Client: The target is a DUF1330 domain-containing protein from a Gammaproteobacteria bacterium.

Target sequence: MSAYIICDVQVKDRDYLQQYLDLSVHTLKPYGGQFLAQAGDLEIIEGDWKPGVLVIAEFPSMGKARAWYESVEYSKALKVKPLALSRNMILVDGVHRHQPP

Starting minibinder: DKAAEDKFFNRLYYFFAFFFYLFGEDPEDDELLNEFDKLYRKFKKYLRKEEEQEEDEEDEDEEEEKLEEIRRELRKIAKKLRRRLRKREKKQ

Predicted starting complex, target first:
């Protein structure tokens, strides 16, 4: 079972962004997290949503993702975040897999 | 529009910062990133000039041409860096 963190990020400051990334990126793996998209090129296929930087991370569960977000390790990054960026961030439960036929 | 292009280049910038984090510094990457940084500052300068009101009439054609040149160069650098990331992903 997987869960997903999805962020639409607006960058405020280049130097603080580097600091945020230095403090944040390594904090996911201990909670089983991995990036599926990290500022990849994007196309708007339809609709009015105009994302800035899109980031998608996968965790083994909703609980693991919450544990990461609330972790002491990630909290250091959260102190820098407001100087580096603003974002809309959601956590969404993934589709539960059925046994393959 | 100019706001959409700013978002596009911010994505590239974030991508480059993340690339450095994943794969470390490399002299070739440093050169590409420095070149991107210079061009991005130039791009932001032209966006700011437009917000302040264009400086008068016929500069519009020159400014548009320069902005388009900067866009093209930034896209070229982005392509090179994305290729490098894809290669490093395969080595993992």
């Amino acid at each position: 079972m997987s869960a997903y963190i999805i962020c639409d990020v607006q960058v405020k400051d280049r130097d603080y962004l580097q600091q945020y990334l230095d403090l944040s990126v390594h904090t996911l793996k201990p909670y089983g997290g991995q990036f599926l998209a990290q500022a990849g090129d994007l196309e708007i296929i339809e609709g009015d949503w105009k994302p800035g930087v899109l980031v998608i991370a996968e965790f083994p569960s909703m609980g693991k993702a919450r544990a990461w977000y609330e972790s002491v390790e990630y909290s250091k990054a959260l102190k820098v975040k407001p100087l580096a960026l603003s974002r809309n961030m959601i956590l969404v439960d993934g589709v539960h897999r059925h046994q393959p036929p | 529009d100019k706001a959409a292009e700013d978002k596009f280049f911010n994505r590239l910038y974030y991508f480059f910062a993340f690339f450095f984090y994943l794969f470390g510094e490399d002299p070739e990457d440093d050169e590409l990133l420095n070149e991107f940084d210079k061009l991005y500052r130039k791009f932001k300068k032209y966006l700011r000039k437009e917000e302040e009101q264009e400086e008068d009439e016929e500069d519009e054609d020159e400014e548009e041409e320069k902005l388009e040149e900067i866009r093209r160069e930034l896209r070229k650098i982005a392509k090179k860096l994305r290729r490098r990331l894809r290669k490093r992903e395969k080595k993992q």

Consultant: Every structure and binding effect we discuss is a computational prediction, not a measurement.

Client: The first round puts R11Q in the binder's first helix and R82A in its third. What happens?

Consultant: The starting design has no reliable placement on the target, so neither arginine has assignable contacts. The variant is predicted to bind more weakly, and its placement is also uncertain.

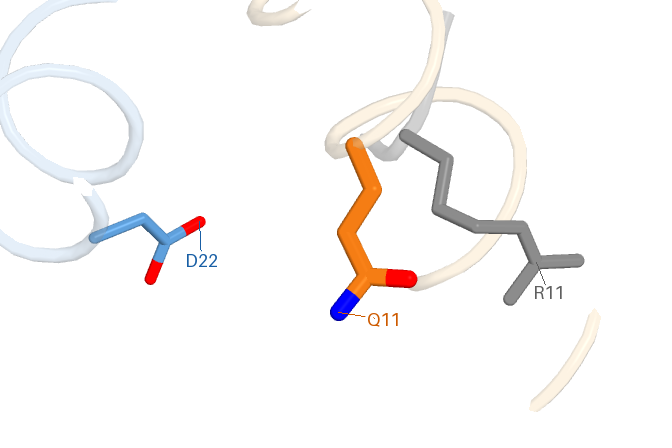
R11Q near target Asp22, with the old binder overlaid on the new pose (old side chain gray, new orange, target residues blue). In every panel, a dashed line is a polar contact in that particular model; the description keeps to bonds found in a majority of the models.

Client: What about A17R and F18Y, both in the first helix?

Consultant: They come out behind in the prediction. Without a dependable pose, contacts cannot tell us why.

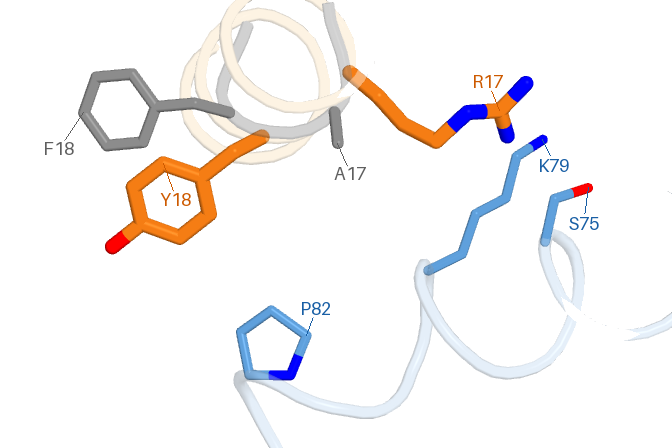
A17R and F18Y with target Ser75, Lys79 and Pro82, the old binder overlaid on the new pose.

Client: And Y13L, in the same helix?

Consultant: Trading this aromatic ring for leucine is predicted to diminish binding. The docking remains unresolved.

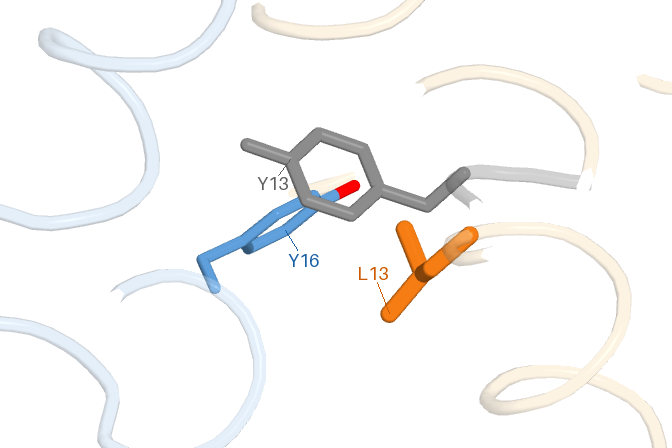
Y13L with target Tyr16, the old binder overlaid on the new pose.

Client: Y14F removes just a hydroxyl next door. How does it fare?

Consultant: It is a poorer predicted binder. The hydroxyl may be useful, though no trustworthy pose shows how.

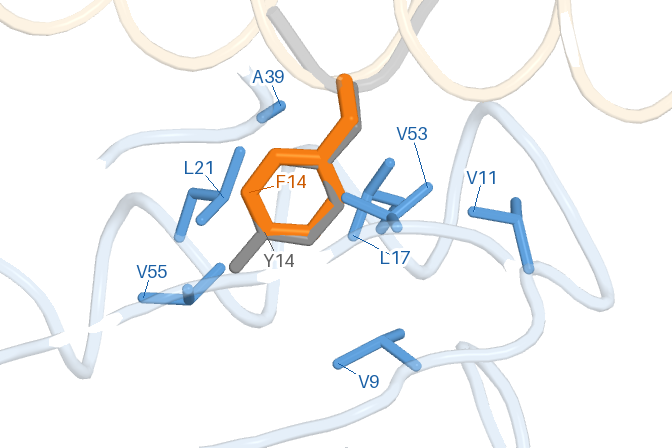
Y14F among target Val9, Leu17, Leu21 and Val53.

Client: Suppose F18Y comes with D37K, a charge reversal in the second helix?

Consultant: That pair is expected to reduce affinity, again with no clear contacts to interpret.

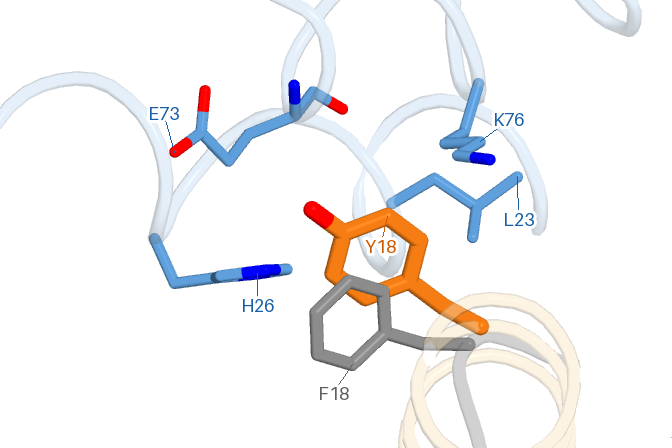
F18Y with target Leu23, His26, Glu73 and Lys76, the old binder overlaid on the new pose.

Client: How about Y14L with A17Q?

Consultant: This variant is predicted to bind more weakly. It loses a ring and gains an amide, but the uncertain docking implicates neither.

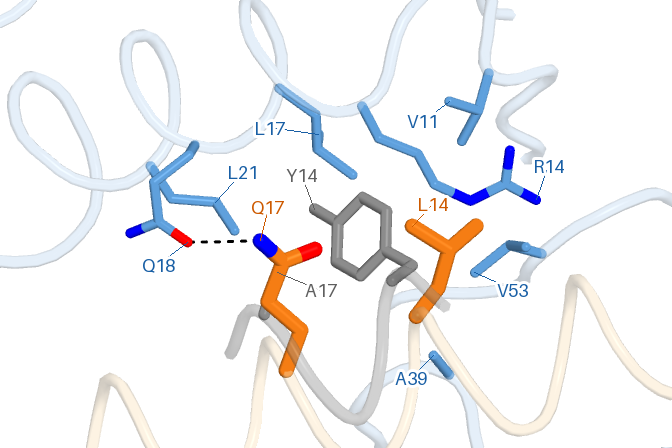
Y14L and A17Q beside target Leu17, Gln18 and Leu21.

Client: And Y14M with F15P?

Consultant: They come out behind in the prediction, still without a settled pose. Proline may disrupt the first helix, although its effect is not isolated.

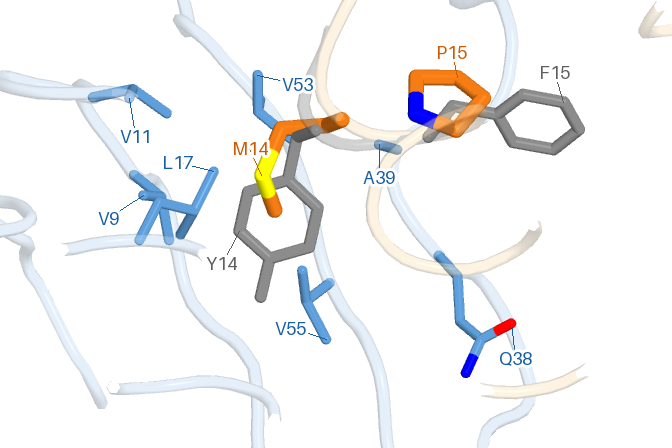
Y14M and F15P near target Val9, Gln38, Ala39 and Val53.

Client: What do L33A, in the second helix, and R82K do?

Consultant: Together they are predicted to diminish binding, with no reliable contacts to explain it. The starting design remains the running best.

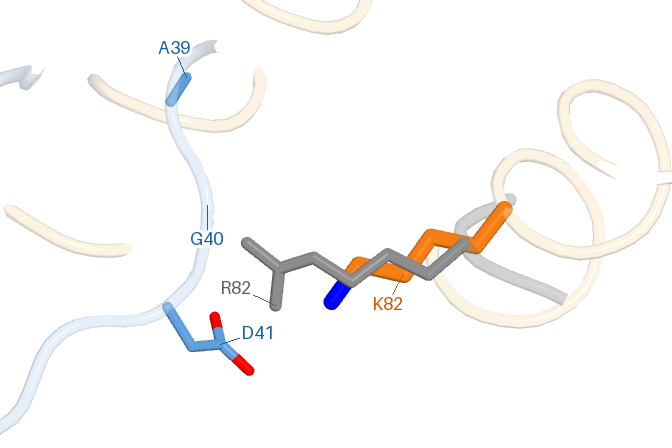
R82K beside target Ala39, Gly40 and Asp41.

Client: And R82K by itself?

Consultant: Arg82 has no assignable partner. The substitution is predicted to boost binding and becomes the running best. The binder now has a credible pose, with its Lys82 forming a salt bridge to Asp41 in a target loop. Both side chains are positive, so lysine's shape or reach may suit the site better. The comparison also suggests that L33A is the liability in the previous round.

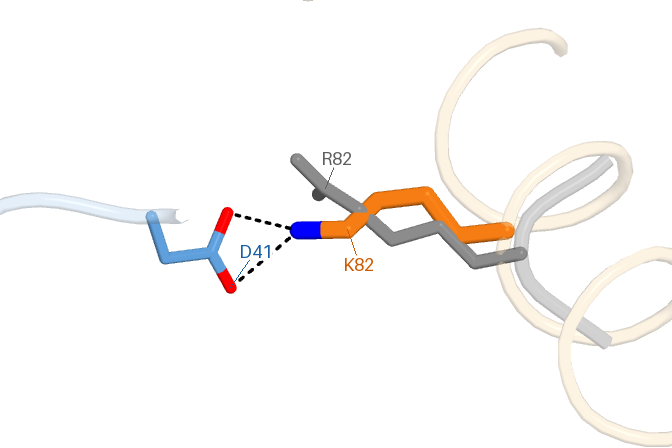
R82K with target Asp41, the old binder overlaid on the new pose.

Client: On that background come Y14W and A17L. What do they replace?

Consultant: Binder Tyr14 sits in a hydrophobic pocket of target Val9, Val11, Leu17, Leu21, Ala39, Val53 and Val55, also touching and hydrogen-bonding to Gln38. Binder Ala17 rests against target Leu17. The pair is predicted to bind far more weakly, and the pose becomes uncertain again. Enlarging two residues a helical turn apart may crowd the interface.

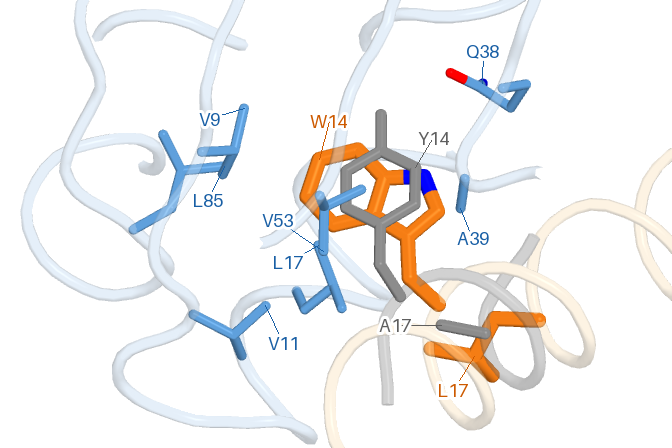
Y14W and A17L among target Val9, Leu17, Gln38 and Leu85.

Client: What about N10Q and F20N in the first helix?

Consultant: Binder Asn10 lies against target strand residues Gln10 and Val11, hydrogen-bonding to the former and to the latter's backbone. Binder Phe20 only grazes target Gln18. The pair is expected to enhance affinity, and both substitutions are kept.

Binder Gln10 retains the packing and backbone bond but loses the bond to target Gln10, while binder Asn20 stays peripheral. Elsewhere, binder Ala17's backbone gains a hydrogen bond to target Gln18, though binder Arg11 and Tyr14 lose packing against target Ala39 and Gln38, respectively. Replacing a probably exposed ring with a polar group may help, but these mixed changes give no clear explanation.

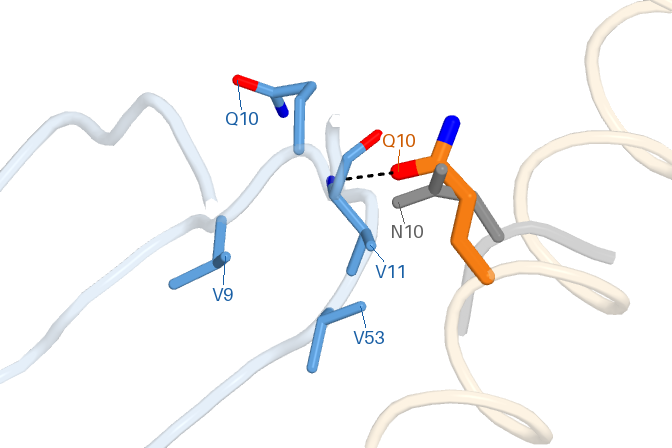
N10Q beside target Val9, Gln10, Val11 and Val53.

Client: How does a round with Y13H and D37E go?

Consultant: Binder Tyr13 leans on target Arg14, which binder Asp37 just brushes. The variant is a much poorer predicted binder and is dropped. Its placement is no longer reliable. Histidine's smaller ring may support the arginine less well, but D37E could also contribute.

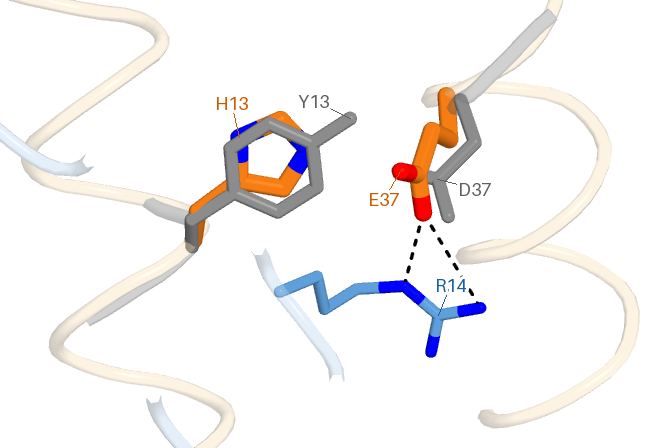
Y13H and D37E with target Arg14.

Client: What if Y14W is paired with F18Y?

Consultant: Binder Tyr14 occupies the pocket and bonds to target Gln38, while binder Phe18 touches target Val25 and Gln38. This combination is predicted to bind more tightly and becomes the running best.

Binder Trp14 keeps most pocket contacts and the hydrogen bond, losing target Val11 but adding packing against Gln38. Binder Tyr18 preserves its predecessor's contacts and also hydrogen-bonds to that glutamine. Binder Asn20 gains a bond to target Gln18, and binder Arg11 regains target Ala39 while releasing Leu42 and Pro51.

Rings bearing hydrogen-bond donors plausibly suit a greasy pocket with a polar edge. Both substitutions appear in earlier losing pairs, so context seems to matter, and neither earns sole credit.

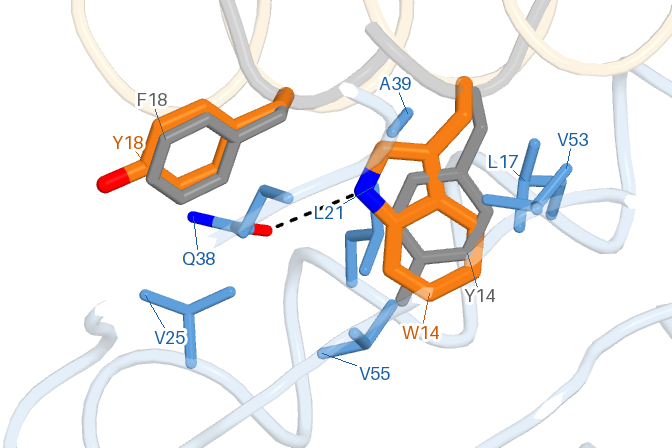
Y14W and F18Y among target Leu17, Leu21, Val25 and Gln38.

Client: What of F15Q and L22Q, also in the first helix?

Consultant: Binder Phe15 covers target loop residues Ala39 and Gly40, while binder Leu22 has no persistent target partner. The pair comes out ahead in the prediction and is carried forward.

Binder Gln15 still touches target Ala39 and hydrogen-bonds to its backbone and to Asp41, whereas binder Gln22 makes no lasting contact. Binder Arg11 recovers target Leu42, and binder Trp14 reaches target Leu85. An amide probably satisfies this loop's polar groups better than a phenyl ring, although L22Q may contribute indirectly.

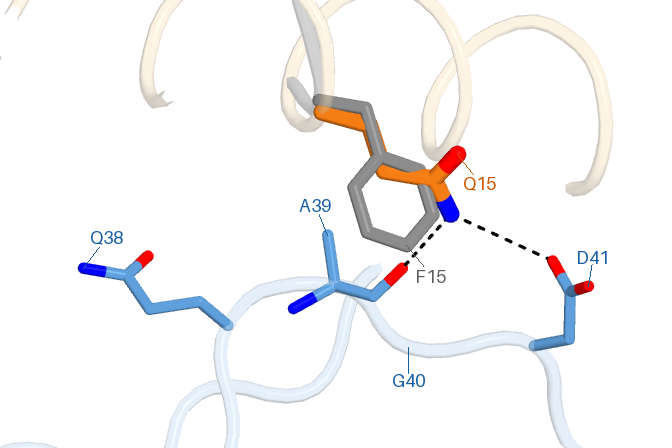
F15Q beside target Gln38, Ala39, Gly40 and Asp41.

Client: How about A17L with E51K, which lies in the second helix?

Consultant: Binder Ala17 nestles against target Leu17 and Gln18, its backbone bonding to the latter. Binder Glu51 has no regular target contact. The pair is expected to reduce affinity, so the running best stands.

Binder Leu17 keeps the packing but loses the backbone bond, and binder Lys51 remains unengaged. Despite gains at binder Arg11 and Trp14, binder Asn20 loses its bond to target Gln18, and binder Gln10 and Leu33 lose some packing. Leucine's bulk may nudge the binder away from the target helix.

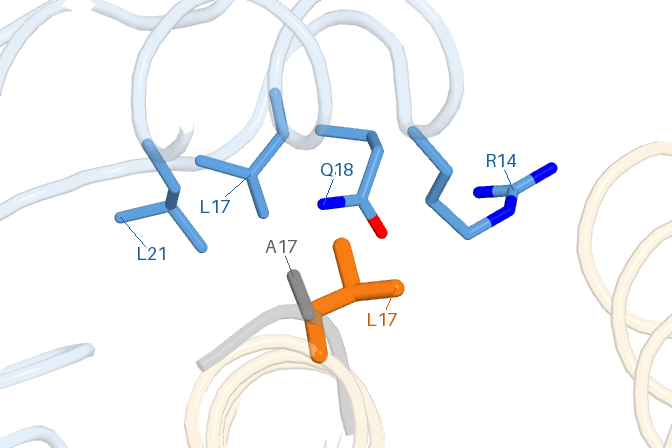
A17L with target Arg14, Leu17, Gln18 and Leu21.

Client: And A17L with K7L, early in the first helix?

Consultant: Binder Lys7 lies along target loop residues Lys50, Pro51 and Gly52, and binder Ala17 sits as before. This variant is predicted to bind more weakly and is not kept.

Binder Leu7 touches only target Gly52, and binder Leu17 only target Leu17. Binder Gln10 and Arg11 gain hydrogen bonds, but both bonds to target Gln18 vanish again. That repetition supports crowding at binder position 17, though reduced loop contact may also matter.

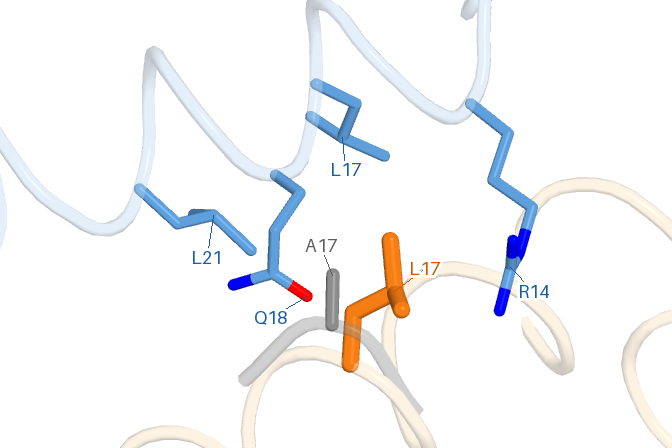
A17L near target Arg14, Leu17, Gln18 and Leu21.

Client: Which design is best overall?

Consultant: The one carrying N10Q, Y14W, F15Q, F18Y, F20N, L22Q and R82K. It is predicted to bind far more tightly than the start, with a confidently modelled interface.

Final sequence: DKAAEDKFFQRLYWQFAYFNYQFGEDPEDDELLNEFDKLYRKFKKYLRKEEEQEEDEEDEDEEEEKLEEIRRELRKIAKKLKRRLRKREKKQ

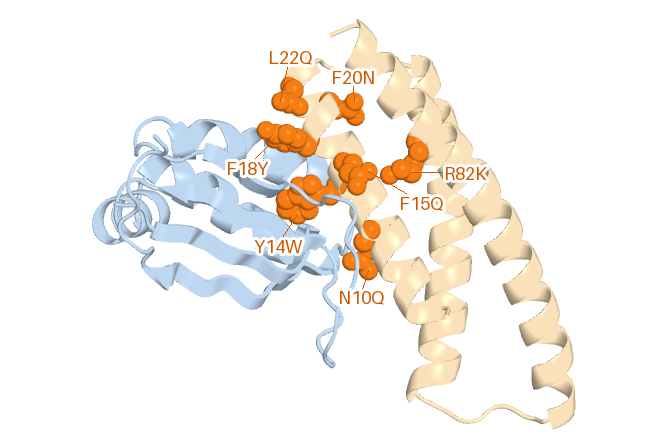
The final complex, with the target pale blue, the binder pale orange and side chains that differ from the start as orange spheres.

Client: So what does this target want from a binder?

Consultant: The predictions favor a helix with aromatic residues at the center of the interface and polar residues around them. Binder Trp14 fills the valine- and leucine-lined pocket and bonds to target Gln38, while binder Tyr18 and Tyr21 cover target Val25. Amides at binder positions 10, 15 and 20 hydrogen-bond to the target's Val11 backbone, Ala39–Asp41 loop and Gln18, respectively.

Around that core, the long side chains of binder Lys7 and Arg11 meet the target loop containing Gly52, and binder Tyr13, Leu33 and Asn34 surround target Arg14. Binder Lys82, facing target Asp41, is the only gain traced to a single substitution.

The predictions favor keeping binder position 17 small, since every larger residue there loses, though always with a second substitution. They also argue against replacing binder Tyr13, trimming Leu33, putting proline at position 15, or leaving position 14 without a hydrogen-bond donor.